Side-chain swaps in a nanobody against a GAF domain

The site on this GAF domain-containing protein from Ammoniphilus posed a problem of mixed chemistry. Its strands carried aliphatic and aromatic side chains among polar and charged ones, with loops and helices alongside. A binder had to cover the greasy parts while leaving the polar groups a partner or access to water.

Target sequence: MSMAADIVTLELIAAVHQVTEVDQTTYDHLVHRLQNQVAHFDWVGIYLLDSLNEYDLKASSGDQMPESIARKAILQVPITSSCEEVLGRITVTSKTAIAFDESDYTSLEALAYEIGKKVEQSLKNHQ

Starting nanobody sequence: QVQLVESGGGSVQAGGSLRLSCAASGSLLLFAAVAWFRQAPGKGREGVAVIAIEKEYADAVKGRFTISQDNAKNTLYLQMNSLKPEDTAMYYCAALDYRQIGGDGLDPTNYDYWGQGTQVTVSS

Predicted structure:
């Protein structure tokens, strides 16, 4: 269904809520579910910022990192703290040039927001 | 409210080097892409280099130009080496908001924010 992103991300938000910290198993689950269940999501990656403010790929749905953005659709949403500081991002690509709509963006933004809350909490606990 | 201000342009002999800077009024990490474009007299704007998922360069500048950013200073750079007369153009810094819905990172019509430009002139 064309609205699959909405449904998939609601289920993934529920999964994120059930964990105290988003561990590697959870990150892997998120990217694989998004890629497998949303037909036009051909590659999904989740990045977190490291201590040098560089993006570090935490999980991806496949072994093929995009080499060029020509002729591909790309959708990116920031993972942010409660203070709107960037903690990471979710990146999705599609082989279909006009693939993403506003619903895809708002669905991923909602998921990224919930991940951000857990990442922020984990950073506080790690101190 | 994003402000982008380029600097570092000037005149240089062929084979020379210049480093362009683009100071942003906010965090570069909030953009889906940051890029350099250029426009020669009588021509359209063309993409030079972009930082998005990865760094990407126009074929004409690969191996000679390097895009980079300093996130602590919110500054985007373009290091231009081995300059040629055909590199003469007004150079623009551009940024695409964090809400990206498809597109070519070297296509100027995809960008939301633009600087005023800095002139680069390469003489024979």
């Amino acid at each position: 269904m064309s609205m699959a992103a909405d449904i998939v991300t609601l289920e993934l938000i529920a999964a994120v809520h059930q964990v105290t910290e988003v561990d590697q198993t959870t990150y892997d689950h998120l990217v694989h579910r998004l890629q497998n269940q949303v037909a036009h999501f051909d590659w999904v990656g989740i990045y977190l910022l490291d201590s040098l403010n560089e993006y570090d790929l935490k999980a991806s749905s496949g072994d093929q990192m995009p080499e060029s953005i020509a002729r591909k659709a790309i959708l990116q949403v920031p993972i942010t703290s409660s203070c709107e500081e960037v903690l990471g991002r979710i990146t999705v690509t599609s082989k279909t040039a006009i693939a993403f709509d506003e619903s895809d963006y708002t669905s991923l933004e909602a998921l990224a927001y919930e991940i951000g809350k857990k990442v922020e909490q984990s950073l506080k606990n790690h101190q | 409210q994003v402000q982008l201000v380029e600097s570092g342009g000037g005149s240089v002999q062929a084979g020379g080097s210049l480093r362009l800077s683009c100071a942003a009024s906010g965090s570069l990490l909030l953009f889906a892409a940051v890029a350099w474009f250029r426009q020669a007299p009588g021509k359209g704007r063309e993409g030079v280099a972009v930082i998005a998922i990865e760094k990407e360069y126009a074929d004409a500048v690969k191996g000679r130009f390097t895009i980079s950013q300093d996130n602590a200073k919110n500054t985007l750079y373009l290091q231009m080496n081995s300059l040629k007369p055909e590199d003469t153009a007004m150079y623009y810094c551009a940024a695409l908001d964090y809400r990206q819905i498809g597109g070519d990172g070297l296509d100027p019509t995809n960008y939301d924010y633009w600087g005023q430009g800095t002139q680069v002139t390469v003489s024979s």

All structures and outcomes here came from model predictions, and none from experiment. Residues are numbered sequentially along each chain, not by an antibody scheme.

At the start, the nanobody's CDR1 loop lay against target Leu49, Asn53, Tyr55 and Val86, CDR2 against Met65, Ile74 and Thr91, and CDR3 against Pro78 and Tyr105. Each trial swapped binder residues in the best design so far, called the reference, and was compared with it.

1. The L29V variant, altered in CDR1, was predicted to bind the target worse. Binder Leu29 had packed against target Leu49, Asn53, Tyr55 and Val86, but valine gave no reliable model of the complex. Being shorter and branched near the backbone, it may have failed to reach this largely hydrophobic patch. The starting design remained the reference.

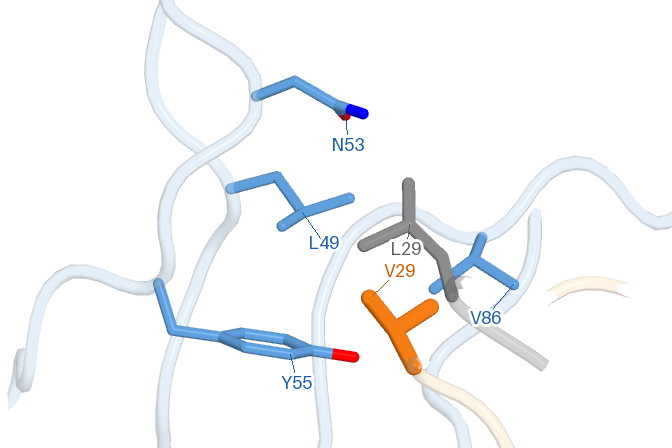
L29V beside target Leu49, Asn53, Tyr55 and Val86, with the old side chain gray, the new one orange and target residues blue. These views use one predicted model apiece and draw its polar contacts as dashes; the text counts only contacts that most of the models share.

2. L29E, at the same position, was predicted to reduce affinity. Again the binder could not be placed with confidence. Glutamate had the length that valine lacked, but burying a carboxylate against target Leu49 and Val86 would probably be costly. Leucine stayed.

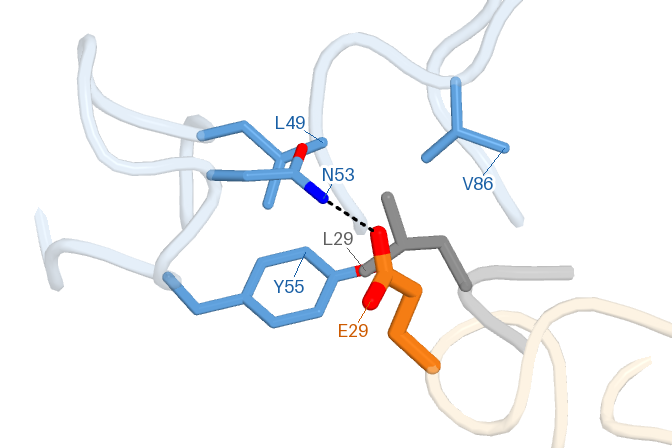
L29E beside target Leu49, Asn53, Tyr55 and Val86.

3. Carrying Q100F in CDR3, the binder was improved in predicted binding. Its Gln100 had only grazed target Ile74 and Leu75, whereas phenylalanine packed on Leu75, and binder Tyr98 gained contact with target Gln76. A nonpolar ring likely made better use of this aliphatic surface than an amide had. The variant became the reference.

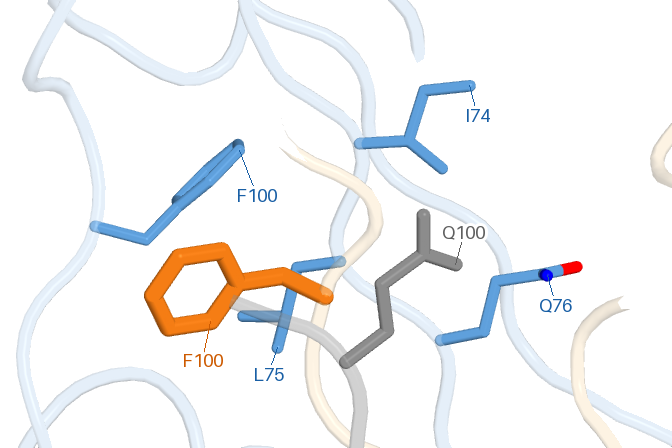
Q100F with target Ile74, Leu75, Gln76 and Phe100.

4. The computed verdict on Y98F, in CDR3, was greatly improved binding. The ring still packed on target Gln76, Val77, Pro78 and Arg89, but its hydrogen bond to target Tyr55 went with the hydroxyl. The backbone of binder Phe31 and Ala32 now bonded to Arg89, and binder Ile53 traded target Thr91 for Tyr47. Removing the hydroxyl may have let the loops settle into a fit worth more than the lost bond. The swap was kept.

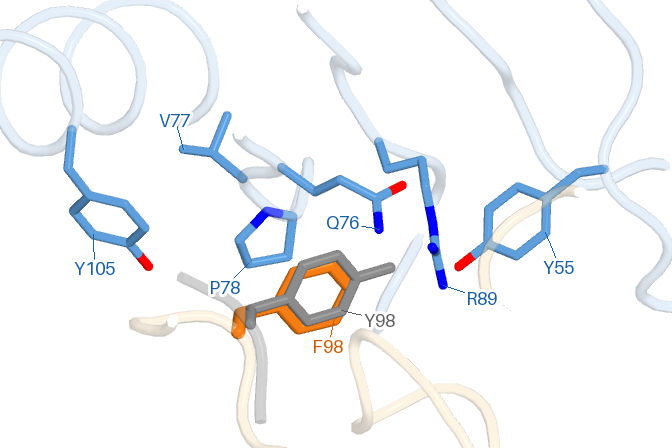
Y98F with target Tyr55, Gln76, Val77, Pro78 and Arg89.

5. The V34M variant, altered in CDR1, was predicted to bind about as well as the reference. Neither valine nor methionine touched the target consistently. Binder Leu29 gained packing on target Val86 while binder Glu56 lost a hydrogen bond to the backbone of target Ser68, with no evident net effect. The swap was not adopted.

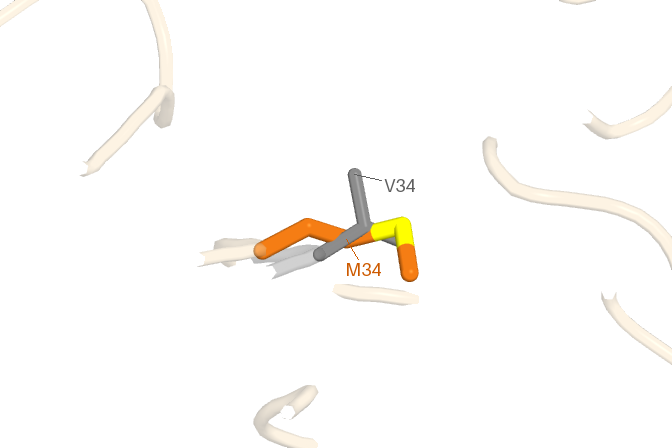
V34M, with no target residue close enough to be drawn.

6. L29I in CDR1 and F98V in CDR3 were together predicted to reduce affinity sharply. No dependable pose emerged to compare with the packing of binder Leu29 and Phe98. Both replacements branched near the backbone, and valine offered far less surface than a ring, but their effects could not be separated. The pair was dropped.

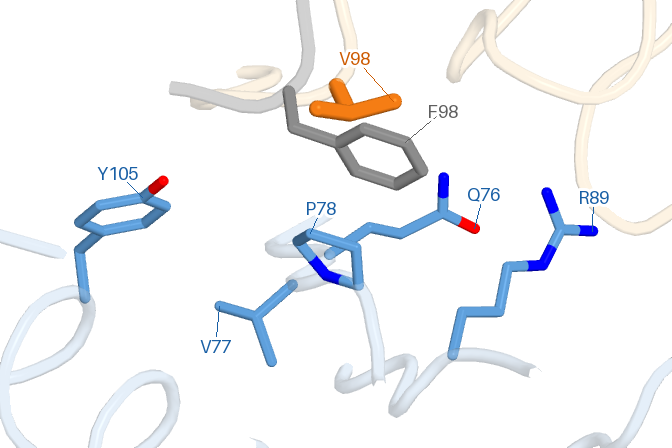
F98V with target Gln76, Val77, Pro78, Arg89 and Tyr105.

7. Carrying L29T and F98I, the binder was severely impaired in predicted binding. Its Thr29 packed on target Tyr55 and made a backbone hydrogen bond to it, but lost Leu49 and Asn53. Binder Ile98 held target Gln76 and Pro78 but not Val77 or Arg89, and the CDR1 backbone lost its bonds to Gln76 and Arg89. The smaller side chains apparently covered too little of their patches, and the reference stood.

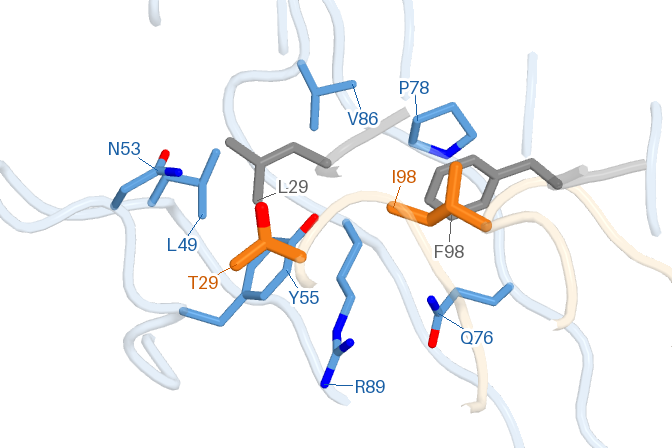
L29T and F98I with target Leu49, Asn53, Tyr55, Gln76, Pro78 and Arg89.

8. The computed verdict on A52V in CDR2 with R99G in CDR3 was greatly improved binding. Binder Ala52 had packed on target Ala70, whereas Val52 made a backbone hydrogen bond to target Arg89. Binder Arg99 had formed salt bridges with target Glu102 and Glu109 and packed on Tyr105; glycine gave these up and bonded main chain to main chain with target Gln76. Binder Glu56 also gained a salt bridge with target Arg71. Close backbone pairing may have outweighed the lost charge pairs, though neither swap could be credited alone. Both entered the reference.

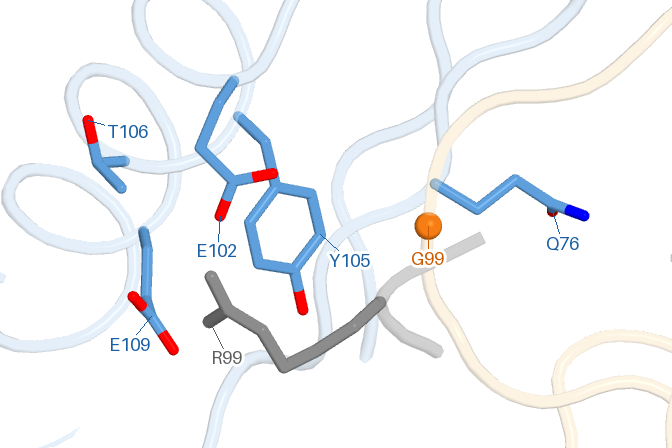
R99G with target Gln76, Glu102, Tyr105 and Glu109.

9. The F98L variant was predicted to bind much worse. Where the ring had spanned target Gln76, Val77, Pro78 and Arg89, leucine reached only Pro78, and the backbone of binder Ala32 switched from Arg89 to Gln76. This lone swap suggested that hydrophobicity was not enough and that the position needed a broad, flat face. Phenylalanine stayed.

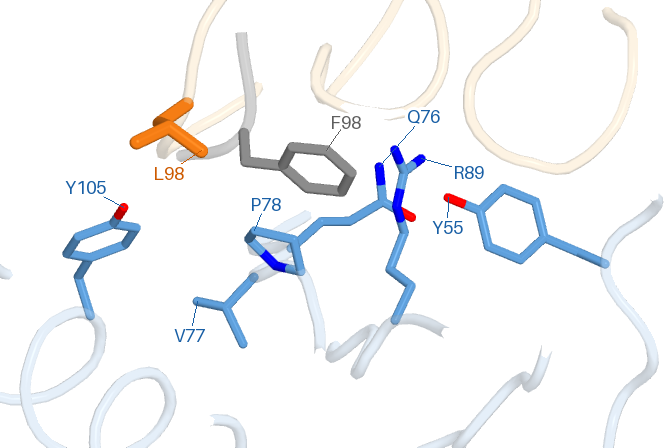
F98L with target Tyr55, Gln76, Val77, Pro78 and Arg89.

10. A32W in CDR1 and I53W in CDR2 were predicted to reduce affinity greatly. Binder Ala32 had sat against target Gln76, and binder Ile53 against Tyr47, Tyr55, Met65 and Arg89. With the tryptophans, no trustworthy complex was obtained. One or both indoles probably exceeded the available space, and the pair was discarded.

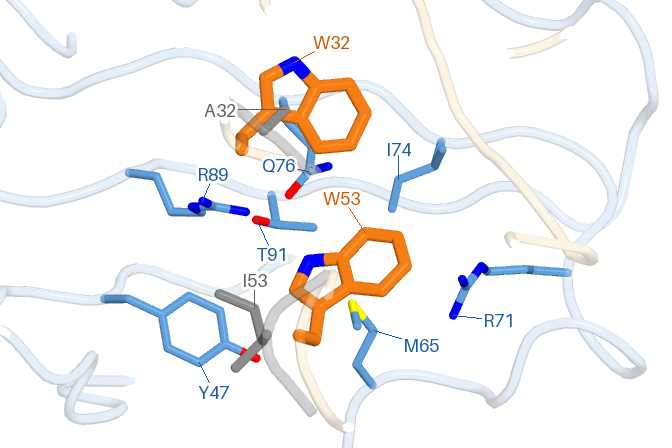
A32W and I53W laid onto the earlier design's pose, near target Tyr47, Met65, Gln76 and Arg89.

11. Carrying F98Y and G99R, the binder was heavily impaired in predicted binding. Its Tyr98 regained the hydrogen bond to target Tyr55, but Arg99 merely brushed Gln76 and Tyr105 and lost glycine's backbone pairing. Binder Ala32 released target Arg89, and binder Phe100 left target Glu102 and Tyr105. The restored side chains seemingly disturbed the closer fit, and neither was kept.

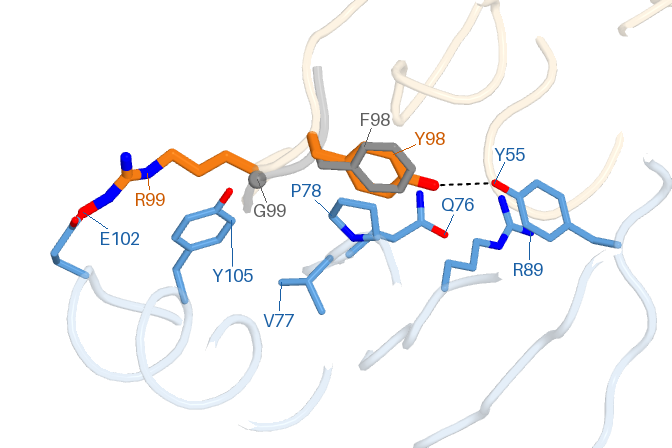
F98Y and G99R with target Tyr55, Gln76, Pro78, Arg89 and Tyr105.

12. The computed verdict on A32T with G99N was greatly reduced binding. Binder Asn99 preserved the backbone pairing with target Gln76, so that bond alone was insufficient. Binder Thr32 bonded through its backbone to Gln76 instead of Arg89, and binder Glu56, Gly103 and Gly105 lost hydrogen bonds around target Ser68 and Arg71. Added bulk at either position may have shifted the binder. The reference was unchanged.

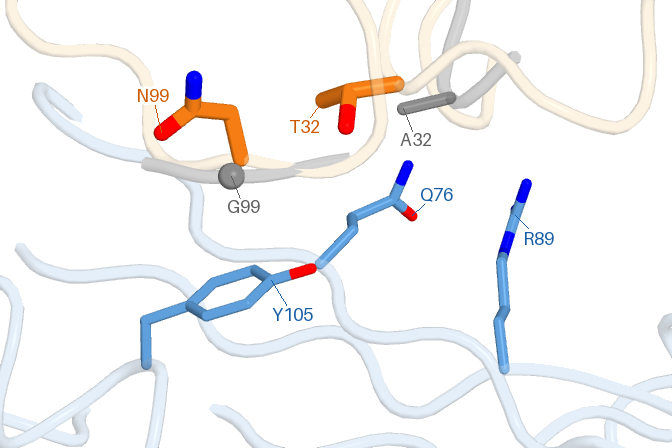
A32T and G99N with target Gln76, Arg89 and Tyr105.

13. The variant with F98I and G99K was predicted to bind far worse. Binder Ile98 lost the ring's contact with target Arg89, and binder Lys99 packed on target Tyr105 without pairing with Gln76. The bond from binder Ala32 to Arg89 and the salt bridge from binder Glu56 to target Arg71 also disappeared. Either swap could have loosened the fit, and both were dropped.

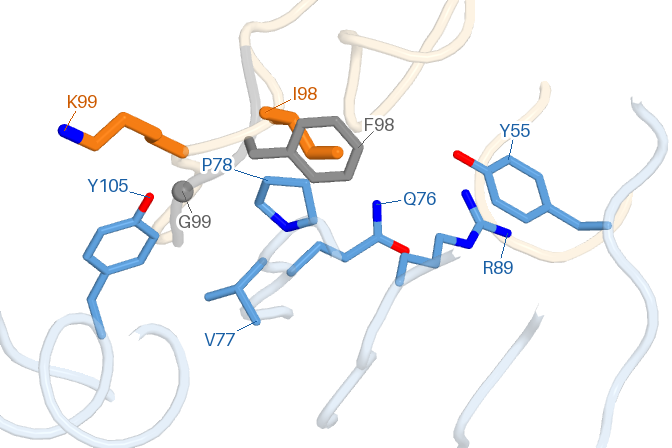
F98I and G99K with target Gln76, Val77, Pro78, Arg89 and Tyr105.

14. L30S, in CDR1, was predicted to leave affinity about the same. Leucine and serine alike only skimmed target Val86, so this position, unlike its neighbor Leu29, seemed to bury little useful surface. The reference kept leucine.

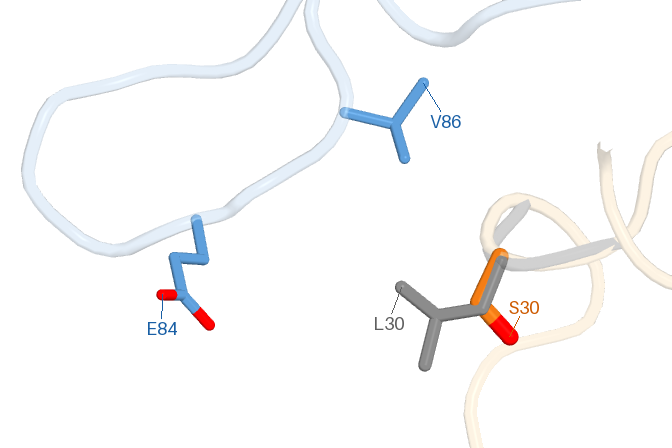
L30S with target Glu84 and Val86.

15. Carrying I53E in CDR2 and G103Y in CDR3, the binder was strongly impaired in predicted binding. Its Glu53 gained a salt bridge with target Arg89 and hydrogen bonds to Gln76 and Thr91, but lost isoleucine's packing on Tyr55 and Met65. Binder Tyr103 rested on target Ile74, giving up glycine's backbone bonds to Arg71 and Lys72. The new polar contacts apparently could not repay these losses, though the blame could not be divided. Neither swap was retained.

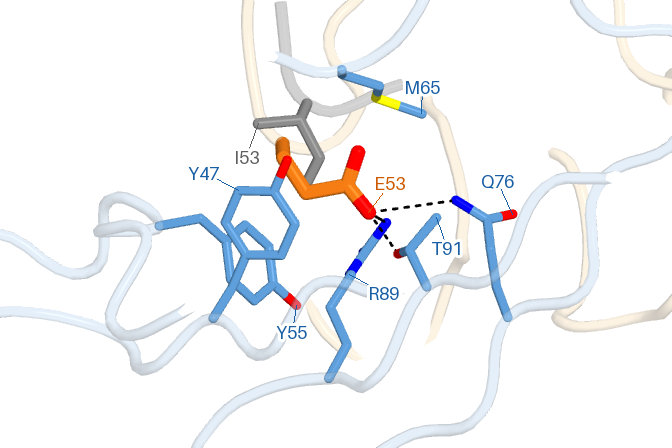
I53E with target Tyr47, Tyr55, Met65, Gln76, Arg89 and Thr91.

16. The computed verdict on G103A alone was reduced binding. Alanine packed on target Lys72 but lost the backbone bonds to Arg71 and Lys72, and binder Phe100 slipped off target Glu102 and Tyr105. Even a methyl group seemed to hinder the close approach or backbone shape that glycine allowed. Glycine stayed.

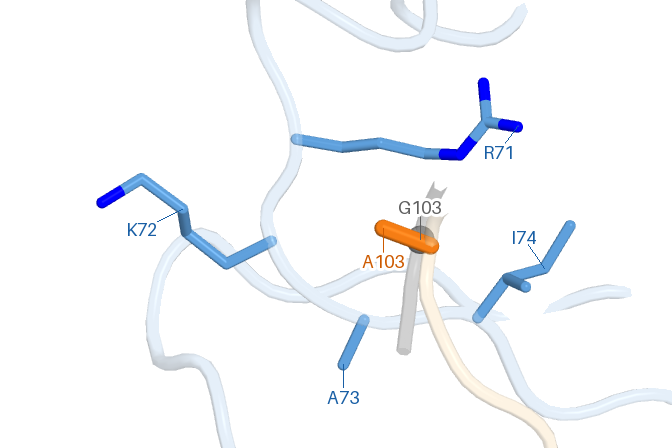
G103A with target Arg71, Lys72, Ala73 and Ile74.

17. The E56Y variant, altered in CDR2, was predicted to bind worse. Glutamate had hydrogen-bonded to target Ser68 and formed a salt bridge with Arg71, whereas tyrosine simply packed on Ser68. Binder Gly103 and Gly105 also lost their backbone bonds to Arg71 and Ser68, respectively, suggesting that the carboxylate had helped organize this polar corner. The swap was set aside.

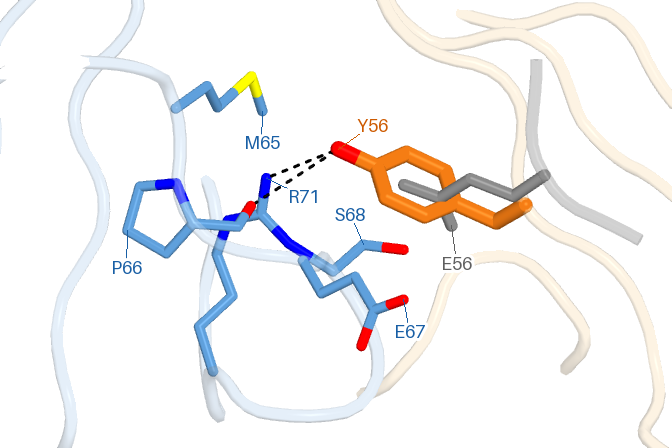
E56Y with target Met65, Glu67, Ser68 and Arg71.

18. F100I and G103H, both in CDR3, were predicted to reduce affinity greatly. The binder's Phe100 had packed on target Leu75, Phe100, Asp101, Glu102 and Tyr105; isoleucine reached only target Phe100 and Asp101. Binder His103 kept the backbone bond to target Arg71 and packed on Arg71 and Lys72, but lost the main-chain pairing with Lys72. Either loss could have contributed, and the reference stood.

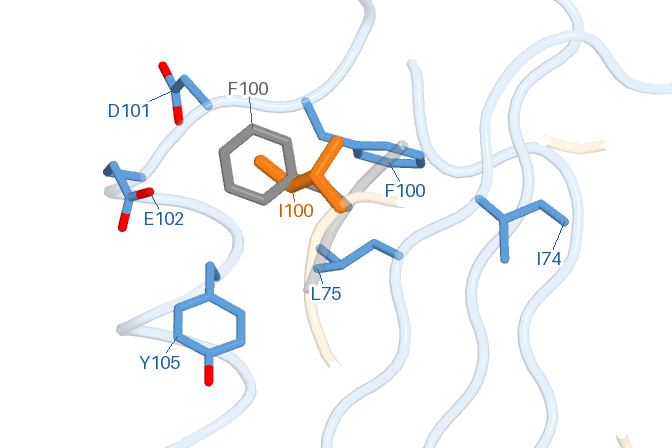
F100I with target Ile74, Leu75, Phe100, Asp101, Glu102 and Tyr105.

The best design overall came from trial 8 and carried A52V, Y98F, R99G and Q100F. It was predicted to bind far better than the start, with a confidently modelled interface.

Final nanobody sequence: QVQLVESGGGSVQAGGSLRLSCAASGSLLLFAAVAWFRQAPGKGREGVAVIVIEKEYADAVKGRFTISQDNAKNTLYLQMNSLKPEDTAMYYCAALDFGFIGGDGLDPTNYDYWGQGTQVTVSS

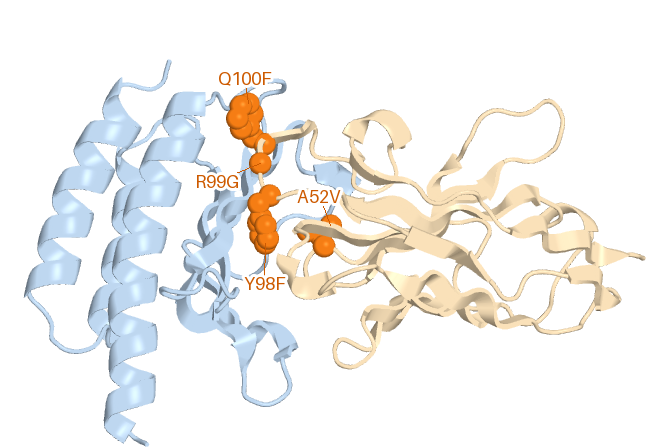
The final complex, with the target pale blue, the binder pale orange and side chains that differ from the start as orange spheres.

For this target, the predictions favored a CDR3 that lay along a target strand, with binder Gly99, Ile101 and Gly103 pairing main chain to main chain with target Gln76, Ile74 and Lys72. They favored phenylalanine at binder position 98, over target Val77, Pro78 and Arg89, and at 100, between target Leu75 and Tyr105. Binder position 29 was best served by leucine, and 56 by glutamate facing target Ser68 and Arg71. Target Arg89 was held by the backbone of binder residues 31, 32 and 52. The preferences for binder Ala32, Val52, Ile53 and Gly99 were less certain, resting on paired swaps, while positions 30 and 34 tolerated the changes tried.

The predictions disfavored a shorter or charged residue at binder position 29, a hydroxyl or an aliphatic replacement at 98, and added bulk at 103 and probably at 32 and 99. They also argued against trading hydrophobic packing or backbone pairing for extra side-chain hydrogen bonds and salt bridges.